The target was an archaeal JAB domain-containing protein: MNKIKVIFLPINVLETTLGKFKEYGKKCLEVFAIWVGKEKNIDFIIKDVWIPTQYNTILSYYVPDIDVHKINVELNKKNYSAVAQLHTHPENAFHSCIDDNYSILTLSGSFSIVVPDFGKISIRDGLNKMVVYRLINKKWVLQSKIKVNKLFKIIE

The starting minibinder had 87 residues: RPQGLGFPTIKLPDQPEDQQGTLFIYKKPDGKLQDVVKFYDSNGKEVAKLDIADDPNKKSTLYFADGSKVTDTLEELKKEYDMRVLN

Folding the sequences together gives this model.
């Protein structure tokens, strides 16, 4: 995943993602999702958002190991890769110590995205209110807003 | 071409097909990370588990569903059980 320079995000996938986050947020629940799609040379084209079977609280999400494995089986079946994981926080977006030590994506160069306010943000803001990390040398490294805007391109 | 979360396969004795696994990274009580591969059958039953040593010269442990285990270097275990990564 390290070679990817541009990630194309269809606006309908972003709409679906935020819509699902807002459904969980109405119940005051955190939620986890992944963006999946295909590599094309140095580009990645997001095709879908997947929300695996999970257990959720106001402060956490948990995806059982078997349900993580089912994601992998489906990725192989569709010939997809998972480029980003996303989850929500009740208020502020950041990577906690738990987030640093509990990740579902393990492939170098993958992204972790935290969405504030239970996902109750405007689609017009794109990723501007999200906090984006990239897995570099086995650590989640915060990406600057300028780098995020260069990496992620919202498309119709 | 990578397709997922580190998705190895294993050839187990007396199994007609390769079993697919998933790499998990757990935090040990001492704060260090433990790489674990869990292998599942087509019904979602865990059939083997590999605890990967943090050093290629140290021994890793492959646990089987019957409670038996084999301990060897990761390279020897990969050879013995035809372990592959599907990335």
């Amino acid at each position: 995943m390290n070679k990817i320079k541009v990630i194309f995000l269809p606006i309908n996938v972003l709409e679906t993602t935020l819509g699902k986050f807002k459904e969980y947020g109405k119940k005051c629940l955190e939620v986890f999702a992944i963006w999946v799609g295909k590599e094309k040379n140095i580009d990645f084209i997001i095709k879908d958002v997947w929300i695996p079977t999970q257990y959720n609280t106001i402060l956490s999400y948990y995806v059982p190991d078997i349900d993580v494995h089912k994601i992998n089986v489906e990725l192989n079946k569709k010939n997809y890769s998972a480029v980003a994981q996303l989850h929500t926080h009740p208020e502020n977006a950041f990577h906690s110590c738990i987030d640093d030590n509990y990740s579902i994506l393990t492939l170098s160069g993958s992204f972790s995205i935290v969405v504030p306010d239970f996902g109750k943000i405007s689609i017009r803001d794109g990723l501007n209110k999200m906090v984006v990390y990239r897995l570099i040398n086995k650590k989640w490294v915060l990406q600057s807003k300028i780098k995020v805007n260069k990496l992620f391109k919202i498309i119709e | 071409r990578p397709q997922g979360l580190g998705f190895p396969t294993i050839k187990l004795p007396d199994q007609p097909e390769d079993q697919q696994g998933t790499l998990f990274i757990y935090k040990k009580p001492d704060g260090k990370l433990q790489d674990v591969v869990k292998f599942y059958d087509s019904n979602g039953k865990e059939v083997a588990k590999l605890d990967i040593a943090d050093d290629p010269n140290k021994k890793s442990t492959l646990y089987f569903a019957d409670g038996s285990k084999v301990t060897d270097t990761l390279e020897e275990l990969k050879k013995e059980y035809d372990m592959r990564v599907l990335n």

The site centred on a target helix. From the binder's strands, Thr22, Phe24, Tyr26, Lys38 and Tyr40 met the helical face running from Asp65 to Asn72, while Ile25 and Lys27 reached target Thr106 and Asn101. The binder's N-terminal loop lay against both the helix and the target loop spanning Ile104 to Leu107. All structures and outcomes here were computed, not measured.

## Design 1: Gly44→Tyr

Gly44, in a binder loop, only grazed target Ile66. The bottom line on Gly44→Tyr was improved predicted binding, and this design became the reference. Tyrosine lay against Ile66, His69 and Lys70 of the target helix. Having a side chain to meet Ile66, or simply losing glycine's flexibility, may have helped.

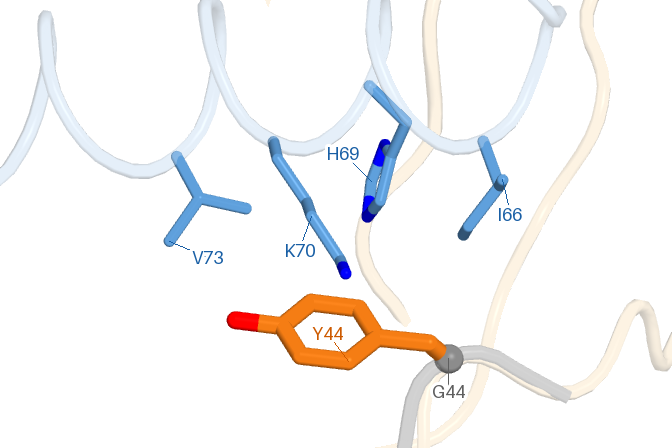
Gly44→Tyr beside target Ile66, His69, Lys70 and Val73, with the old residue gray, the new one orange and the target blue. Each close-up shows one of several predicted models, with close polar atoms joined by dashes; the text follows the consensus of the predictions, so the two can differ.

## Design 2: Phe7→Met/Leu86→Val

In the binder's loops, Phe7 rested on target Asn72, Val73 and Asn76, and Leu86 brushed Asn76. Far weaker binding was computed for Phe7→Met/Leu86→Val, and the reference stood. The variant could not be placed reliably. Flexible methionine may have covered the helix less well than a flat ring, but neither edit was isolated.

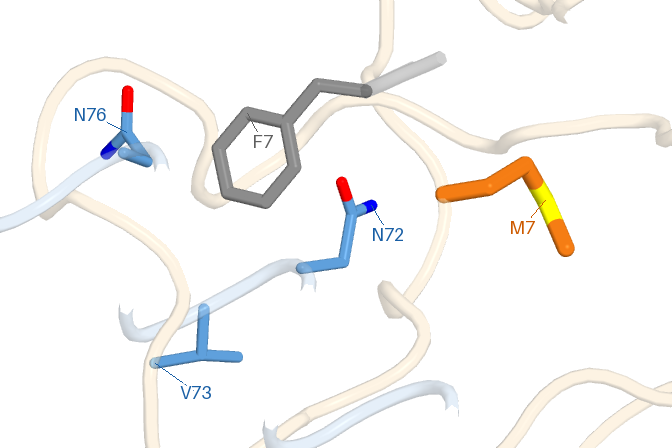
Phe7→Met overlaid on the reference pose, near target Asn72, Val73 and Asn76.

## Design 3: Gly6→Glu

Gly6, in the binder's N-terminal loop, hydrogen-bonded through its backbone to target Asn72. Gly6→Glu made essentially no difference to predicted complex formation and was not kept. Glutamate merely skimmed target Asn72, Thr106 and Leu107, perhaps just offsetting the lost hydrogen bond.

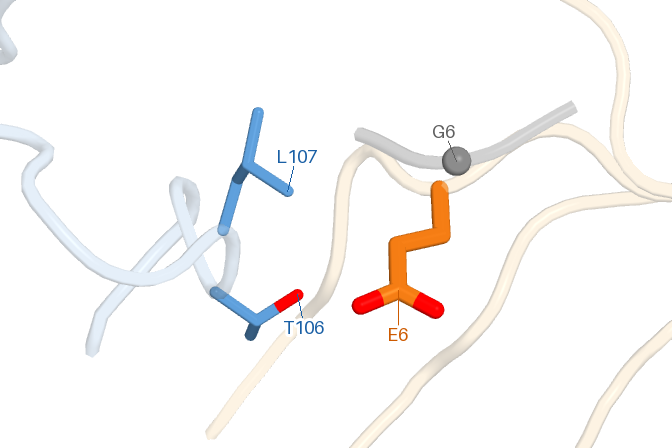
Gly6→Glu beside target Thr106 and Leu107.

## Design 4: Pro2→Asp/Gln3→Phe

Near the binder's N-terminus, Pro2 lightly touched target Leu107, and Gln3 made glancing contact with Leu75, Ser81, Ala82 and Leu107. In predicted binding, the Pro2→Asp/Gln3→Phe variant outperformed the reference, and both edits were carried forward.

Phe3 settled among target Ile4, Phe44, Ser81, Val83 and Gly109. Asp2 met target Met1 and hydrogen-bonded to the Asn2 backbone, although it approached the like charge of Glu39. Binder Gly4 also gained a backbone hydrogen bond to target Ser110, and binder Leu23 reached Thr106. Burying a ring in a largely hydrophobic patch plausibly helped, though the credit belonged to the pair.

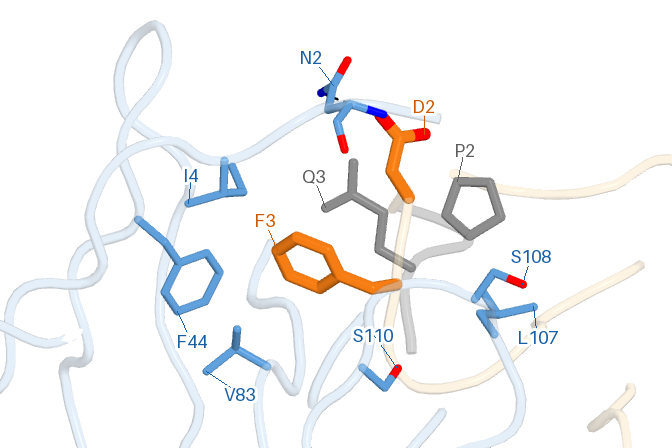
Pro2→Asp/Gln3→Phe among target Asn2, Ile4, Phe44, Val83, Leu107, Ser108 and Ser110.

## Design 5: Lys27→His

Lys27, on the binder's second strand, leaned on target Asn101. The verdict on Lys27→His was much poorer predicted binding, so lysine stayed. No dependable pose emerged. Histidine, shorter and mostly neutral, may have lacked the reach or charge suited to this polar spot.

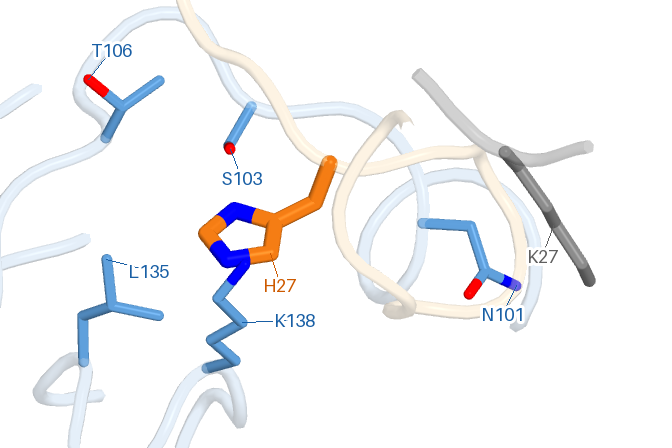
Lys27→His overlaid on the reference pose, near target Asn101, Ser103, Thr106, Leu135 and Lys138.

## Design 6: Tyr26→Phe

On the same strand, Tyr26 hydrogen-bonded to target Asp65. Computation gave far weaker binding for Tyr26→Phe, which was dropped. Phenylalanine made no lasting target contact, suggesting that the hydroxyl's bond to the carboxylate had been an anchor. The binder's loop contacts shifted too: Phe3 lost target Ser81 and Val83, and Leu5 exchanged target Val68 for Leu75.

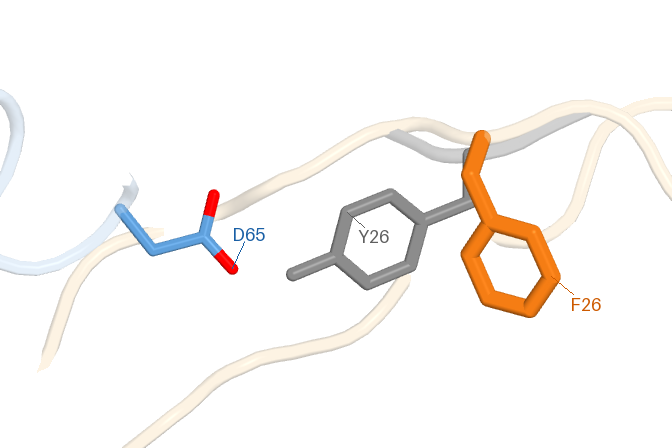
Tyr26→Phe opposite target Asp65.

## Design 7: Leu33→Asn

Leu33, on the binder's third strand, scarcely reached target Lys138. The predicted consequence of Leu33→Asn for complex formation was a large loss, and leucine was retained. The binder's placement became uncertain. So faint a contact did not explain this, though leucine may have supported the binder's own sheet, where asparagine is generally less favorable.

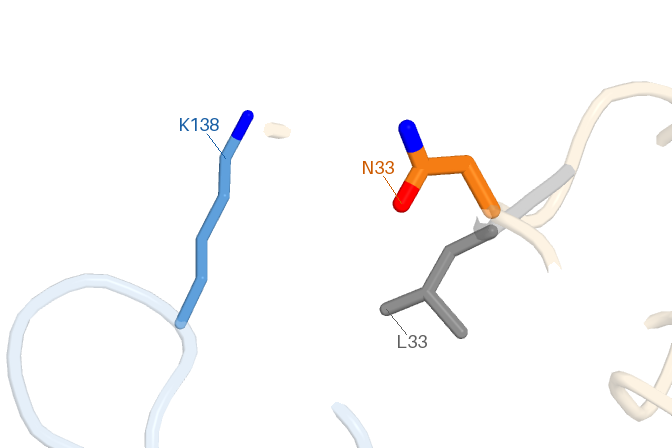
Leu33→Asn beside target Lys138.

## Design 8: Phe3→Leu/Leu33→Tyr

Binder Phe3 occupied the patch around target Ile4, Phe44 and Val83, while Leu33 grazed target Lys138. The Phe3→Leu/Leu33→Tyr variant fell far short of the reference in modelled binding and was set aside. No trustworthy complex was obtained. Leucine may have filled the patch poorly, or tyrosine disturbed the strand; the effects could not be separated.

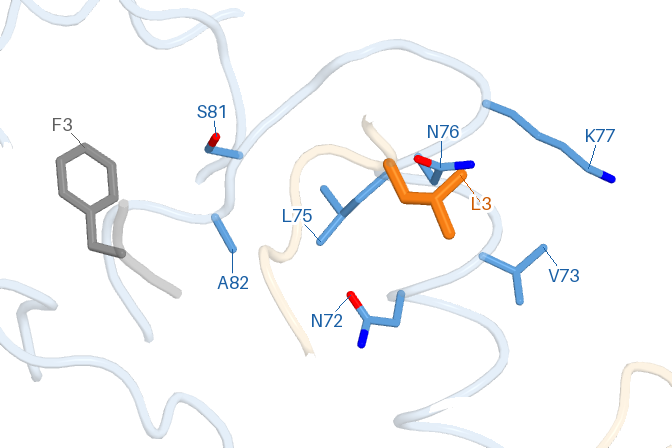
Phe3→Leu overlaid on the reference pose, near target Asn72, Val73, Leu75, Asn76, Lys77, Ser81 and Ala82.

## Design 9: Asp35→Ala

Asp35, on the binder's third strand, formed a salt bridge with target Lys138. Asp35→Ala came down to poorer predicted binding, and the reference held. Alanine found no steady partner, so the missing charge pair was the likely cause. Binder Phe3 also lost target Ser81, and binder Phe7 traded Val73 for Leu75.

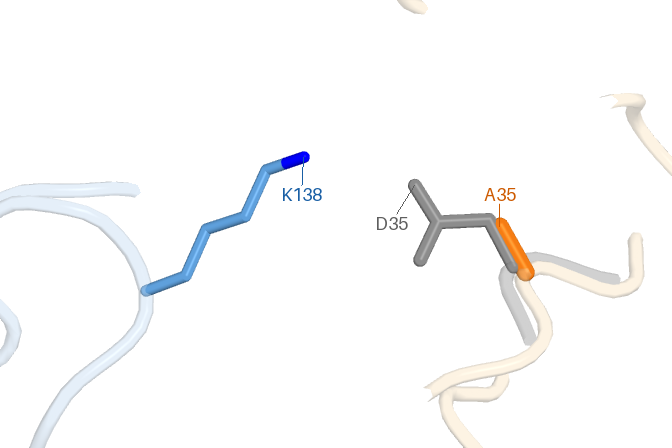
Asp35→Ala opposite target Lys138.

## Design 10: Asp2→Gln/Phe7→Met

Binder Asp2 touched target Met1 and bonded to the Asn2 backbone near Glu39, while binder Phe7 covered Asn72, Val73 and Asn76. Much weaker binding was computed for Asp2→Gln/Phe7→Met, and neither edit was kept. The pose was unresolved. This second setback involving Met7 cast suspicion on losing the ring, but methionine had a companion edit both times.

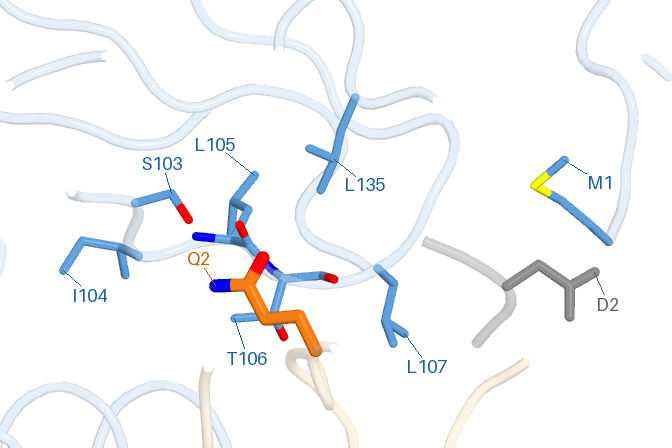
Asp2→Gln overlaid on the reference pose, near target Met1, Ser103 through Leu107, and Leu135.

## Design 11: Gly6→Glu

In a binder loop now carrying Asp2 and Phe3, Gly6 still made its backbone hydrogen bond to target Asn72. The predicted effect of Gly6→Glu on complex formation was a gain, making this the new reference.

Glutamate preserved that bond and lay against target Leu107, while binder Arg1 gained a hydrogen bond to the Asn72 backbone. Binder Phe3, Leu5 and Leu23 lost target Ser81, Ile104 and Thr106, respectively. The same edit had been neutral in design 3, so the intervening edits probably positioned the loop to accommodate it.

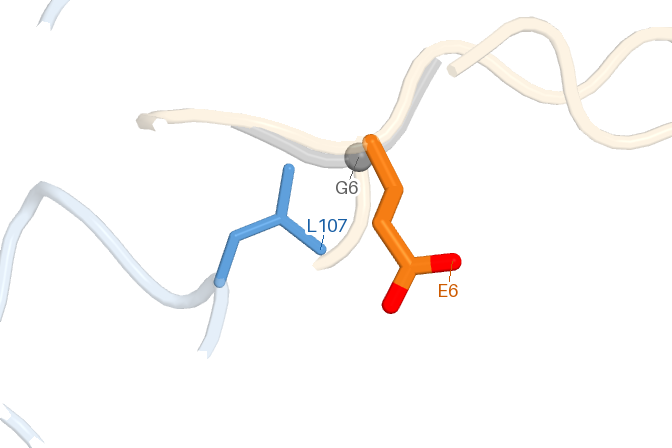
Gly6→Glu beside target Leu107.

## Design 12: Asp2→Asn

Binder Asp2 now sat against target Glu39, despite their like charges. The Asp2→Asn variant underperformed the reference in predicted binding, and aspartate stayed. Asparagine kept the contact and hydrogen-bonded to Glu39, while binder Leu33 lost touch with target Lys138. The local contacts looked more favorable and did not explain the decline.

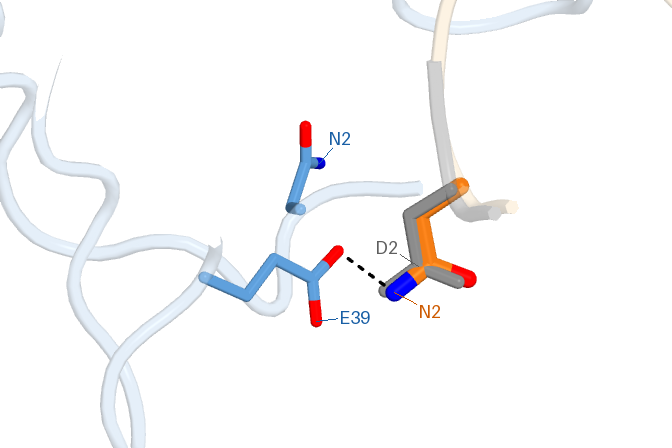
Asp2→Asn beside target Asn2 and Glu39.

## Design 13: Phe3→Asn

Binder Phe3 nestled among target Asn2, Ile4, Phe44, Val83 and Gly109. The bottom line on Phe3→Asn was far poorer predicted binding, and the edit was discarded. No reliable arrangement was found. A small amide probably could not replace the buried ring. Glutamine had been tolerated here earlier, so the edited loop may have come to depend on that anchor.

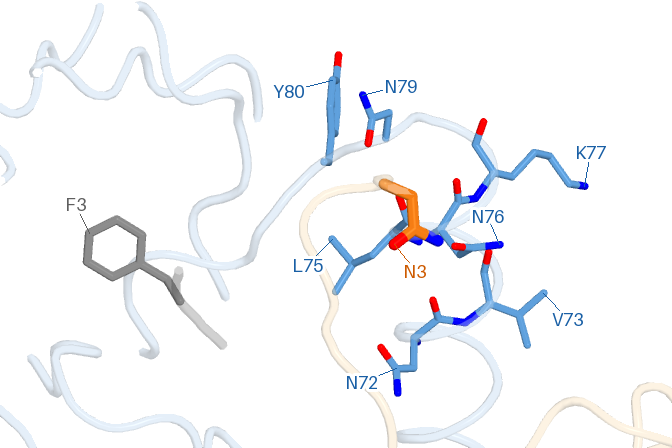
Phe3→Asn overlaid on the reference pose, near target Asn72, Val73, Leu75, Asn76, Lys77, Asn79 and Tyr80.

## Design 14: Phe3→Tyr

This edit added a hydroxyl to the binder ring seated against target Ile4, Phe44 and Val83. Essentially unaltered binding was computed for Phe3→Tyr, so phenylalanine remained. Tyrosine kept those partners and Gly109, and met target Glu39 instead of Asn2; binder Arg1 lost target Leu75. The shared aromatic ring appeared to be what mattered.

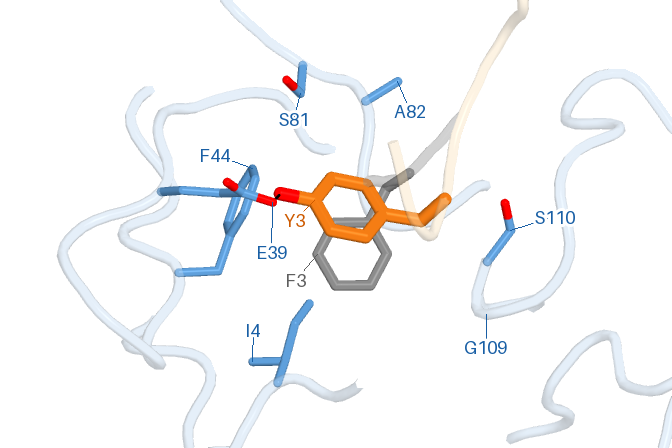
Phe3→Tyr among target Ile4, Glu39, Phe44, Ser81, Ala82, Gly109 and Ser110.

## Design 15: Tyr44→Ala

From its binder loop, Tyr44 spanned target Ile66, His69 and Lys70. Tyr44→Ala had no appreciable consequence for predicted complex formation, and the reference was unchanged. Alanine touched only Ile66. The advantage over glycine therefore probably came from that contact or a stiffer backbone, with little owed to the ring.

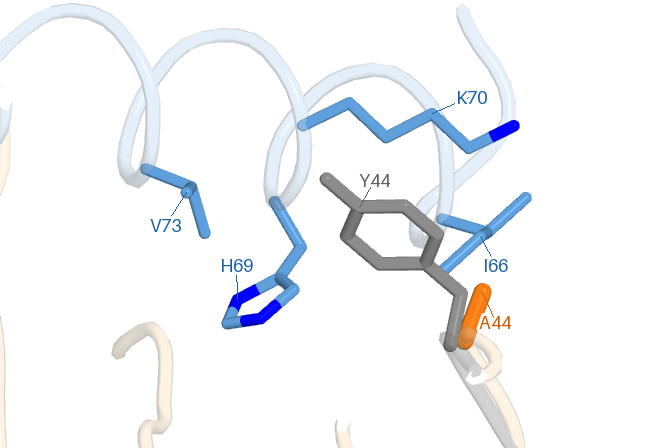
Tyr44→Ala beside target Ile66, His69, Lys70 and Val73.

## What the predictions favored

Design 11 was the best overall, with far better predicted binding than the start and a confidently modelled interface. It carried Pro2→Asp/Gln3→Phe/Gly6→Glu/Gly44→Tyr: RDFGLEFPTIKLPDQPEDQQGTLFIYKKPDGKLQDVVKFYDSNYKEVAKLDIADDPNKKSTLYFADGSKVTDTLEELKKEYDMRVLN

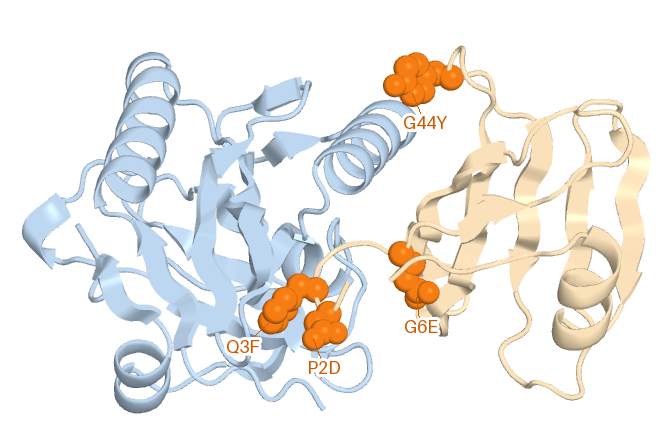
The final complex, with the target pale blue, the binder pale orange and side chains differing from the start as orange spheres.

In the binder's N-terminal loop, the predictions favored an aromatic residue at position 3, Phe or Tyr, against target Ile4, Phe44 and Val83. Asp was preferred to Asn at position 2, and Glu6 helped only once Asp2 and Phe3 were present. The binder's Gly4 backbone bonded to target Ala82, Thr106, Leu107 and Ser110, while its hydrophobic Leu5 and Phe7 covered the helix.

Along the binder's strands, the predictions favored matched polar partners: the Tyr26 hydroxyl for target Asp65, Lys27 for target Asn101 and the Asp35 carboxylate for target Lys138. Binder Thr22, Phe24, Lys38 and Tyr40 also engaged the helix but were never varied. At position 44, alanine served about as well as tyrosine.

The changes to avoid, by these predictions, were breaking those polar pairings, placing asparagine at position 3 or 33 and, less certainly, giving up the Phe7 ring.